# Minibinder variants against a Methylophaga DksA C4-type domain-containing protein

The target was a DksA C4-type domain-containing protein from Methylophaga.

Target sequence: MRKELAEKIYQRCPIIYRGVNDGPKKNLMCFGFECSSGWFEMIFMLSEAVEKLAREKQRQGIDEEELPIVIQVKEKFGGLRFYVQNSSEEVNDLIAMAEQSSYGICEICGAAGGLMKAGPVMMTRCQKHMRSFQD

Starting binder sequence: SDEELKKKEEDDLAYYKIKGKELVEALKEDRSNKEARRELIEIFKTVRDFKYVDKQSKKAMQYLIKMLENHEKNGIPLSEEEVQEIAKAVGNLV

Predicted structure:
Amino acid sequence: MRKELAEKIYQRCPIIYRGVNDGPKKNLMCFGFECSSGWFEMIFMLSEAVEKLAREKQRQGIDEEELPIVIQVKEKFGGLRFYVQNSSEEVNDLIAMAEQSSYGICEICGAAGGLMKAGPVMMTRCQKHMRSFQD
Amino acid sequence: SDEELKKKEEDDLAYYKIKGKELVEALKEDRSNKEARRELIEIFKTVRDFKYVDKQSKKAMQYLIKMLENHEKNGIPLSEEEVQEIAKAVGNLV
Repeated sequence: MRKELAEKIYQRCPIIYRGVNDGPKKNLMCFGFECSSGWFEMIFMLSEAVEKLAREKQRQGIDEEELPIVIQVKEKFGGLRFYVQNSSEEVNDLIAMAEQSSYGICEICGAAGGLMKAGPVMMTRCQKHMRSFQD
Repeated sequence: SDEELKKKEEDDLAYYKIKGKELVEALKEDRSNKEARRELIEIFKTVRDFKYVDKQSKKAMQYLIKMLENHEKNGIPLSEEEVQEIAKAVGNLV
């Protein structure tokens, strides 16, 4: 994902991305958003929804170390993977919907796409980007 | 303990992902790079033997080890597609 898009997500969602600078032994978000920029809008909307739930818990007096925290965001086998510690049923439902949606969204450009194979590699692409490994 | 071993393997996977990404960049610059190829084989063999790595990832490691060893034996450079396969596997280590 392009650096300026990742920064927008971090700035909008400071609670759930608070661990991004903790190093790889504590938080794998040190690798950033390990996907192409076509999934920016989906990840941004998911992140905002999870951030809102985290702020609600914060207002209820829940300690920071028990608030939802994003551990890793990546593409795997053509789909979004969005890993959270201190999750909840509501957060898990949001993640599941986004992961299901990712199989229909071109990772490169965000247009409608489908799951495909390029040799042993799985990816989600529109027809324009079927040969593209990255943006 | 099992918990300590799991954490150690996760830490090692993060380290191998960082190192593997450097080796992939070396292969993008030179698809015949023998040192990068040899170091990737050692990483994939090590990860294949981890206790807390899933079966699908271990199968991917075995496939890549055989592919890299074949290129080592025959001297033929990796294809661009093979470098991308390695890059995906390195990114998926953890």

Every structure and binding outcome here came from prediction, and none was measured.

1. The first variant carried the swap G91N in binder helix 4, where the glycine only grazed target E34. With G91N, engagement with the target was predicted to be largely preserved. The asparagine also just grazed E34, so the added side chain apparently found nothing useful to do. The starting design remained the parent sequence, the best so far and the basis for the next variant.

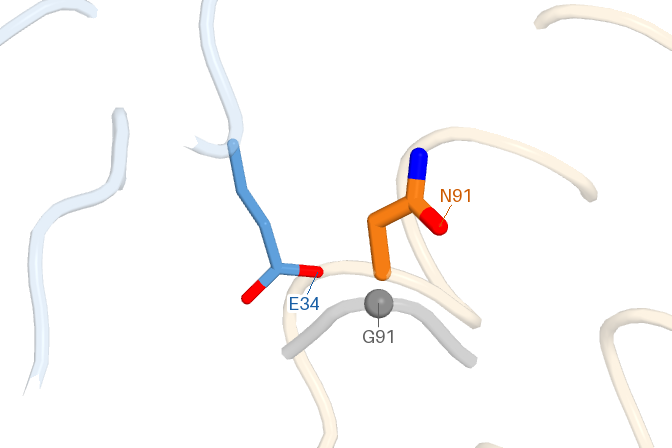
G91N beside target E34, with the old side chain in gray, the new one in orange and the target in blue. Here and below, any dashes link polar atoms that lie close in one sampled model; the text counts only contacts that most of the models share.

2. This variant combined I18W in helix 1 with N92Q in helix 4. Binder I18 had rested against target F31, while N92 had lightly brushed target K74, E75 and K76. The predicted effect of the pair was to weaken binding, and neither swap was kept. The binder could not be placed reliably, so there were no new contacts to read. Tryptophan may have been too bulky beside F31, but the effects of the swaps could not be separated.

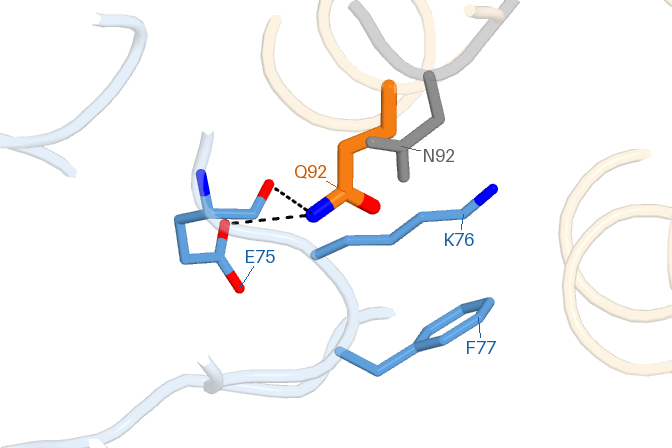
N92Q with target E75, K76 and F77.

3. K17A shortened a helix 1 lysine that lay against target F31 and formed a salt bridge with target E34. Binding dropped sharply, per the model, and the parent sequence stood. No dependable bound arrangement emerged. Lysine offers both a hydrocarbon stem for an aromatic ring and a charged tip for a carboxylate, and alanine probably could replace neither.

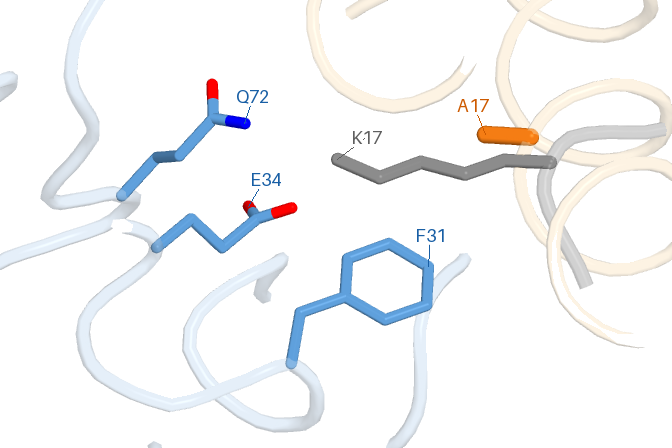
K17A with target F31, E34 and Q72.

4. Q56L changed a helix 3 glutamine that sat against target F77. Following the swap, the modelled complex was about equally stable, and Q56 was retained. Leucine met the same ring, which suggested that this contact needed a side chain of roughly that size and gained little from a more hydrophobic one.

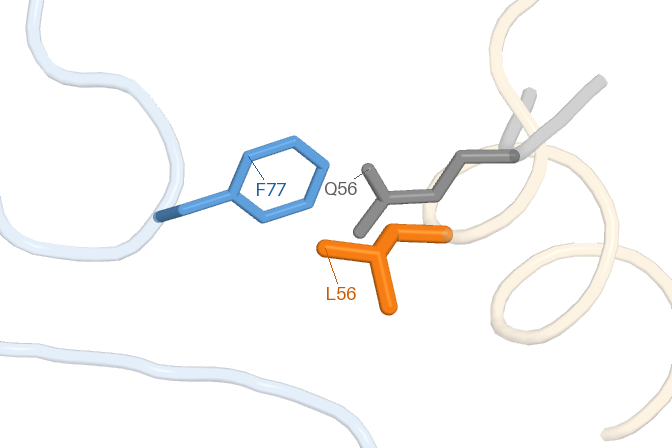
Q56L beside target F77.

5. A14I enlarged a helix 1 alanine that only just reached target P24, L28 and F31. The model indicated improved binding. Isoleucine packed against P24 and L28, although binder K7 lost its hydrogen bond to the backbone of target K25. The branched side chain likely filled a hydrophobic gap that a methyl group had left open, outweighing the lost bond. A14I entered the parent sequence.

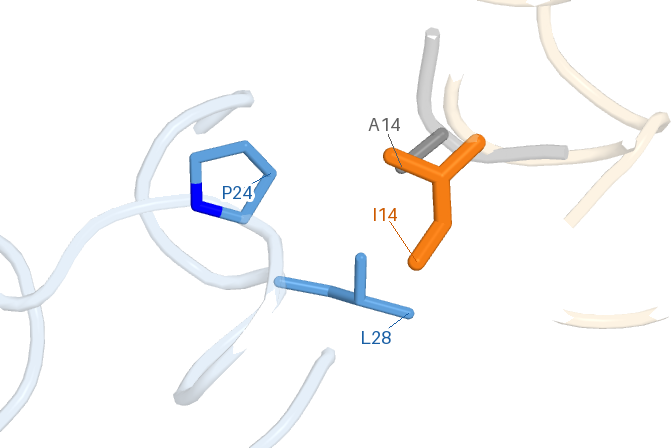
A14I with target P24 and L28.

6. N92R and V94Y altered the binder's C-terminal end. N92 had skimmed target K74, E75 and K76, and the V94 backbone had hydrogen-bonded to target Q72 and K74. Per the model, the pair probably impaired recognition, and it was set aside. R92 formed a salt bridge with target E75 and a hydrogen bond to the target M122 backbone, while Y94 lay against target L28 and kept only the Q72 bond. Binder K21 and K88 gained salt bridges with target E34 and E107, respectively, but binder I14 came off target P24 and K88 off target V121. The new polar contacts may not have repaid the lost packing.

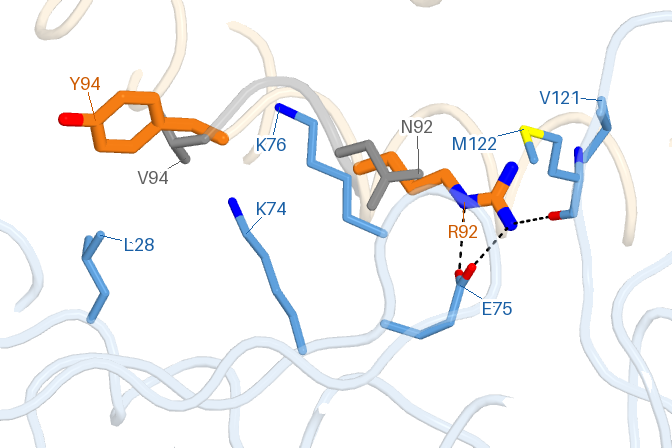
V94Y and N92R with target L28, K74, E75, K76, V121 and M122.

7. K17N put a short, neutral amide in place of the lysine that contacted target F31 and E34. With this swap, engagement with the target was predicted to be severely impaired, so K17 stayed. As with alanine, the binder had no trustworthy placement. Polarity alone seemed a poor substitute for the reach and positive charge of lysine.

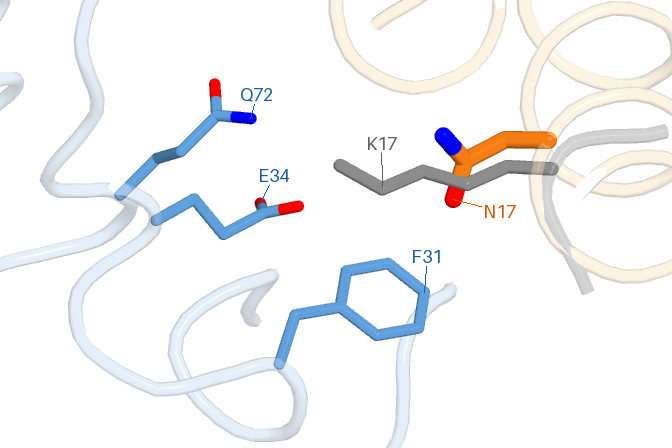
K17N with target F31, E34 and Q72.

8. K17W exchanged the same lysine, with its packing against target F31 and salt bridge to target E34, for a large aromatic residue. Its computed effect was to weaken binding, though less than alanine or asparagine had. Tryptophan lay against target L28, F31 and E34 but could form no salt bridge. Binder I14 lost its packing with target P24 and L28, binder D54 traded a salt bridge with target K76 for contact with target F77, and binder L64 and E85 reached target P120. Bulk probably replaced part of the lysine's nonpolar role while shifting the interface. The parent sequence was unchanged.

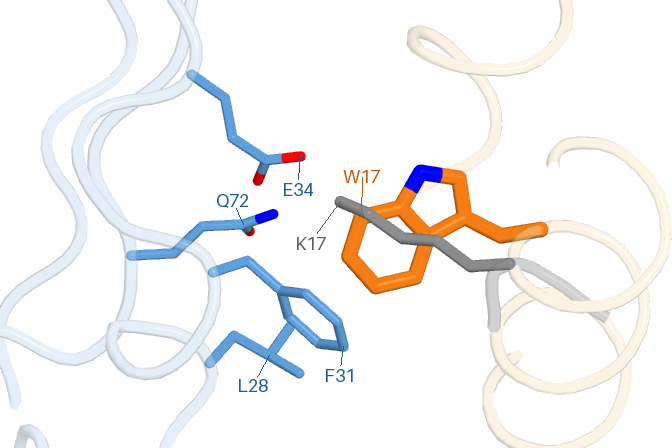
K17W with target L28, F31, E34 and Q72.

9. This variant paired E10R in helix 1 with K88H in helix 4. E10 had made no lasting target contact, whereas K88 had formed a salt bridge with target E75 and leaned on target V121. Binding rose, per the model, and both swaps joined the parent sequence. R10 merely brushed target P24, K25 and L28. H88 hydrogen-bonded to E75 and packed against V121 and target F133, while the binder V94 backbone lost its bond to target K74. A ring able to serve polar and hydrophobic neighbours together was a plausible source of the gain, though this variant did not isolate it.

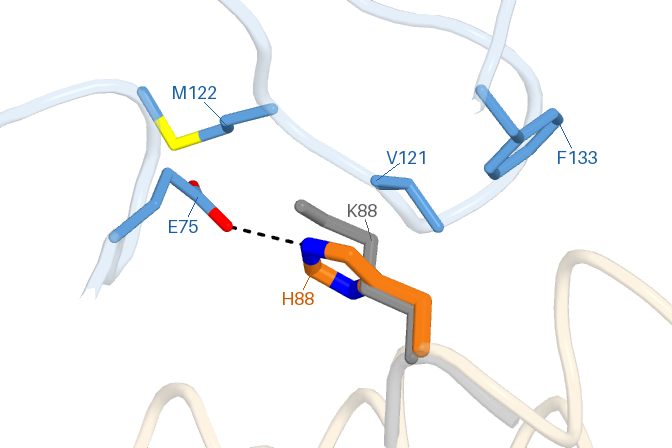
K88H with target E75, V121, M122 and F133.

10. H88I replaced the histidine that bonded to target E75 and rested on target V121 and F133. Following the swap, the predicted complex was less stable, and H88 was kept. Isoleucine still met V121 and F133, and binder V94 regained its backbone bond to target K74, but the hydrogen bond to E75 was gone. This suggested that position 88 needed to offer E75 a polar partner as well as to pack.

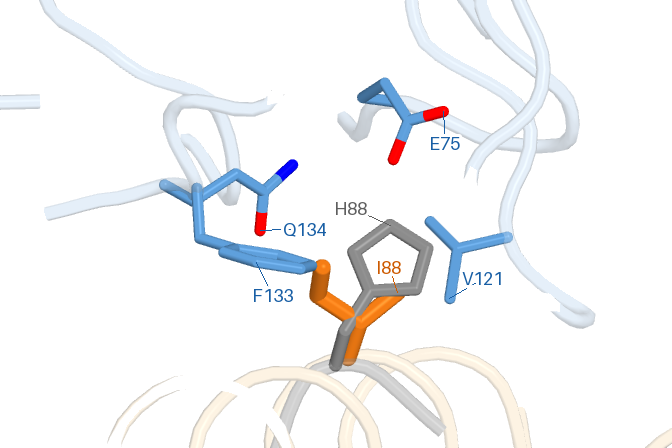
H88I with target E75, V121, F133 and Q134.

11. E85W changed a helix 4 glutamate that lay against target F133. The model returned improved binding. Tryptophan spread across target A118, G119, P120, V121 and F133, and binder Y63 and L64 in helix 3 gained contact with G119 and P120, respectively. The broad indole ring probably suited this largely nonpolar surface better than a carboxylate did. E85W was carried into the parent sequence.

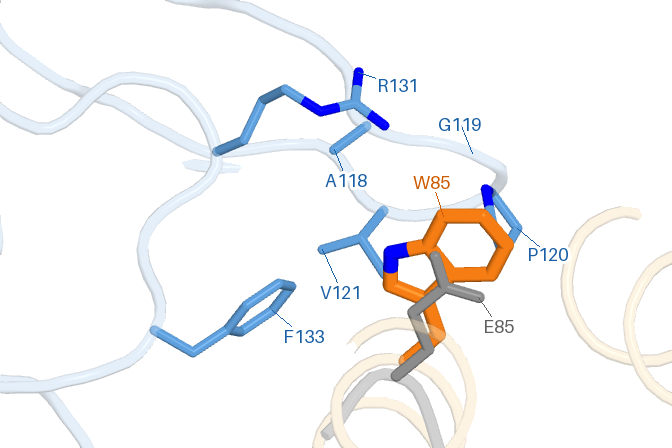
E85W with target A118, G119, P120, V121, R131 and F133.

12. W85Q and H88K came together. W85 had covered target A118 through V121 and F133, and H88 had engaged target E75, V121 and F133. Per the model, recognition was probably impaired, and the parent sequence stood. Q85 hydrogen-bonded to the A118 backbone and kept P120, V121 and F133, but no longer packed against A118 or G119. K88 made a salt bridge with E75 and touched V121 without reaching F133. Binder E81 gained contact with F133, and binder V94 a backbone bond to target K74. Lost ring surface may have outweighed these additions, though neither swap could be blamed alone.

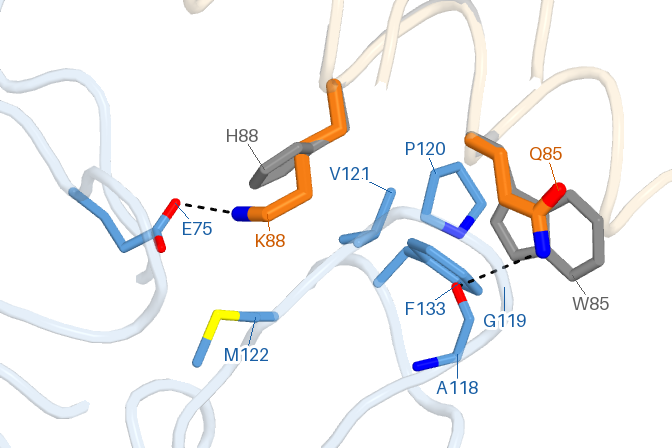
W85Q and H88K with target E75, A118, G119, P120, V121, M122 and F133.

13. D2E lengthened an acidic residue at the start of helix 1 that had no persistent contact with the target. Engagement was predicted to be essentially preserved, and the swap was not adopted. Glutamate made no regular contact either, as would be expected for a conservative change away from the interface.

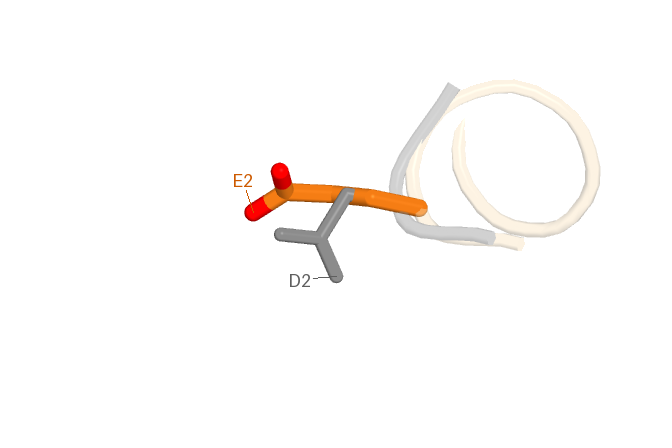
D2E, with no target residue near enough to be drawn.

14. D11I replaced a helix 1 aspartate that lightly touched target K25. The swap left computed binding about as it was, and D11 remained. Isoleucine found no stable partner on the target, although binder K21 came to rest on target F31. Unlike position 14, this site apparently offered an added hydrophobic group nothing to pack against.

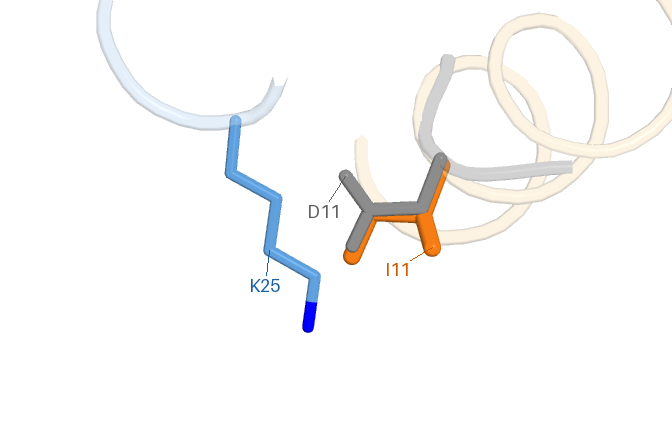
D11I beside target K25.

15. W85M and N92I both fell in helix 4. W85 had spanned target A118 through V121 and F133, while N92 had grazed target K74, E75 and K76. Binding dropped, per the model, and both swaps were discarded. Methionine held P120, V121 and F133 but gave up A118 and G119, and I92 only skimmed target E75 and F77. Binder Y63 also lost G119, and binder H88 lost F133. The narrower side chain at 85 was a likely cause, but N92I could have contributed.

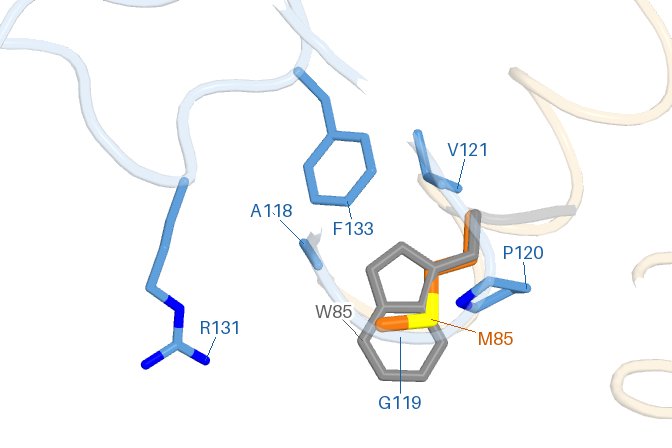
W85M with target A118, G119, P120, V121, R131 and F133.

16. R10E restored the original glutamate in helix 1, alongside A60E in helix 3. R10 had made marginal contact with target L28, and A60 with target P120. Following these swaps, the modelled complex was about as stable as before, and the parent sequence was retained. E10 had no consistent partner, E60 brushed target P120 and V121, and binder Y63 slipped off target G119. Unless the swaps offset each other, the charge at position 10 mattered little, pointing to K88H as the main contributor in variant 9.

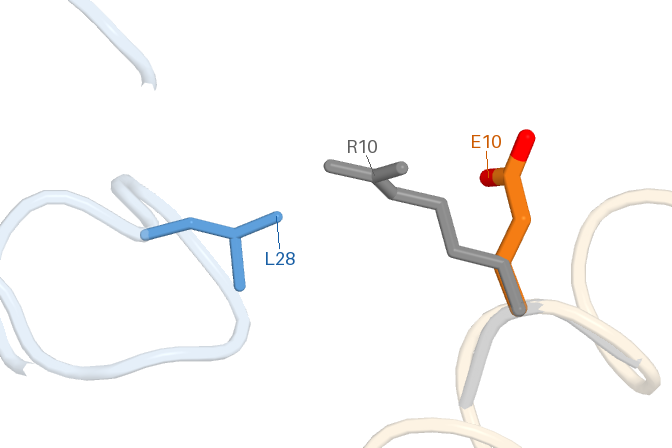
R10E beside target L28.

17. E81F was combined with W85M in helix 4. E81 had formed a salt bridge with target R131, and W85 had lain across target A118 through V121 and F133. Per the model, the pair probably impaired recognition, and it was not kept. F81 packed against R131 and F133 in place of the salt bridge, and M85 again missed A118 and G119. Binder Y63 and L64 lost target G119 and P120, respectively, while binder K21 gained target F31. Every variant that removed W85 had fared worse, consistent with a need for its broad ring, although each also carried a second swap.

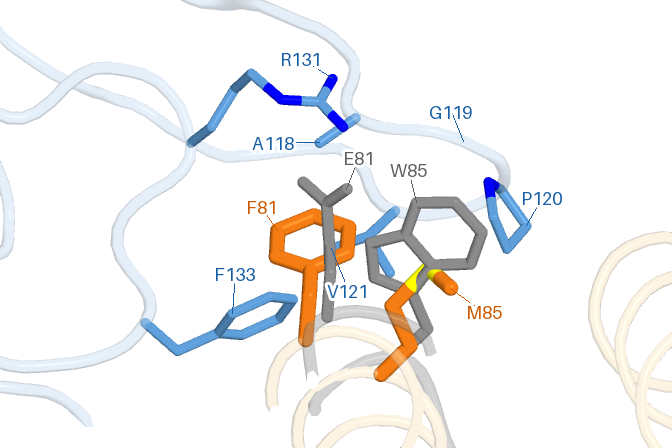
W85M and E81F with target A118, G119, P120, V121, R131 and F133.

The best design overall was variant 11, which carried E10R, A14I, E85W and K88H. It was predicted to bind far better than the starting design, and its interface was modelled with confidence.

Final binder sequence: SDEELKKKERDDLIYYKIKGKELVEALKEDRSNKEARRELIEIFKTVRDFKYVDKQSKKAMQYLIKMLENHEKNGIPLSEEEVQWIAHAVGNLV

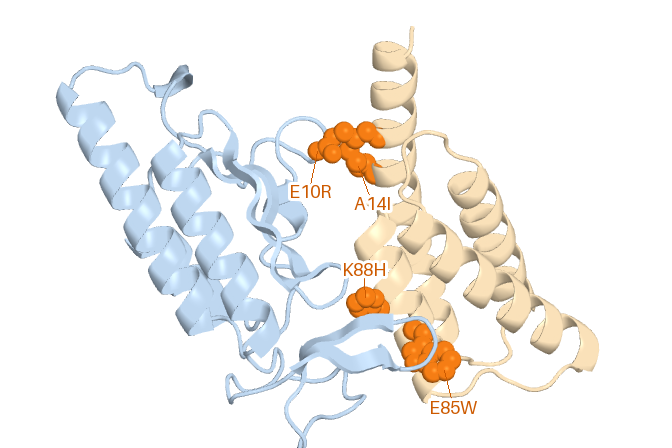
The whole final complex, with the target in pale blue, the binder in pale orange and the side chains that differ from the start as orange spheres.

On binder helix 1, the predictions favored hydrophobic packing next to a charge pair. I14 met target P24 and L28, I18 met target F31, and K17 both lay against F31 and paired with target E34. Position 17 was the most sensitive site tested, and its long, positively charged side chain outperformed the small, polar and aromatic alternatives.

On helix 4, the predictions favored a broad aromatic ring at 85, covering target A118 through V121 and F133, and a hydrogen-bonding ring at 88 that could engage target E75 while packing against V121 and F133. Around these, binder E81 paired with target R131, binder Q84 met F133, and binder Y63 and L64 lay along the target G119–P120 loop. Binder D54 paired with target K76 and joined binder Q56 against target F77, while the binder V94 backbone bonded to target Q72.

The predictions argued against replacing K17 or making position 88 purely hydrophobic. Less certainly, because the swaps came in pairs, they also argued against shrinking W85 or adding bulk at 18, 92 and 94. The swaps tried at binder positions 2, 11, 56 and 91, and at 10 and 60 together, made little predicted difference. Overall, the predictions favored fuller coverage of the target's nonpolar patches, provided that target E34 and E75 kept their polar partners.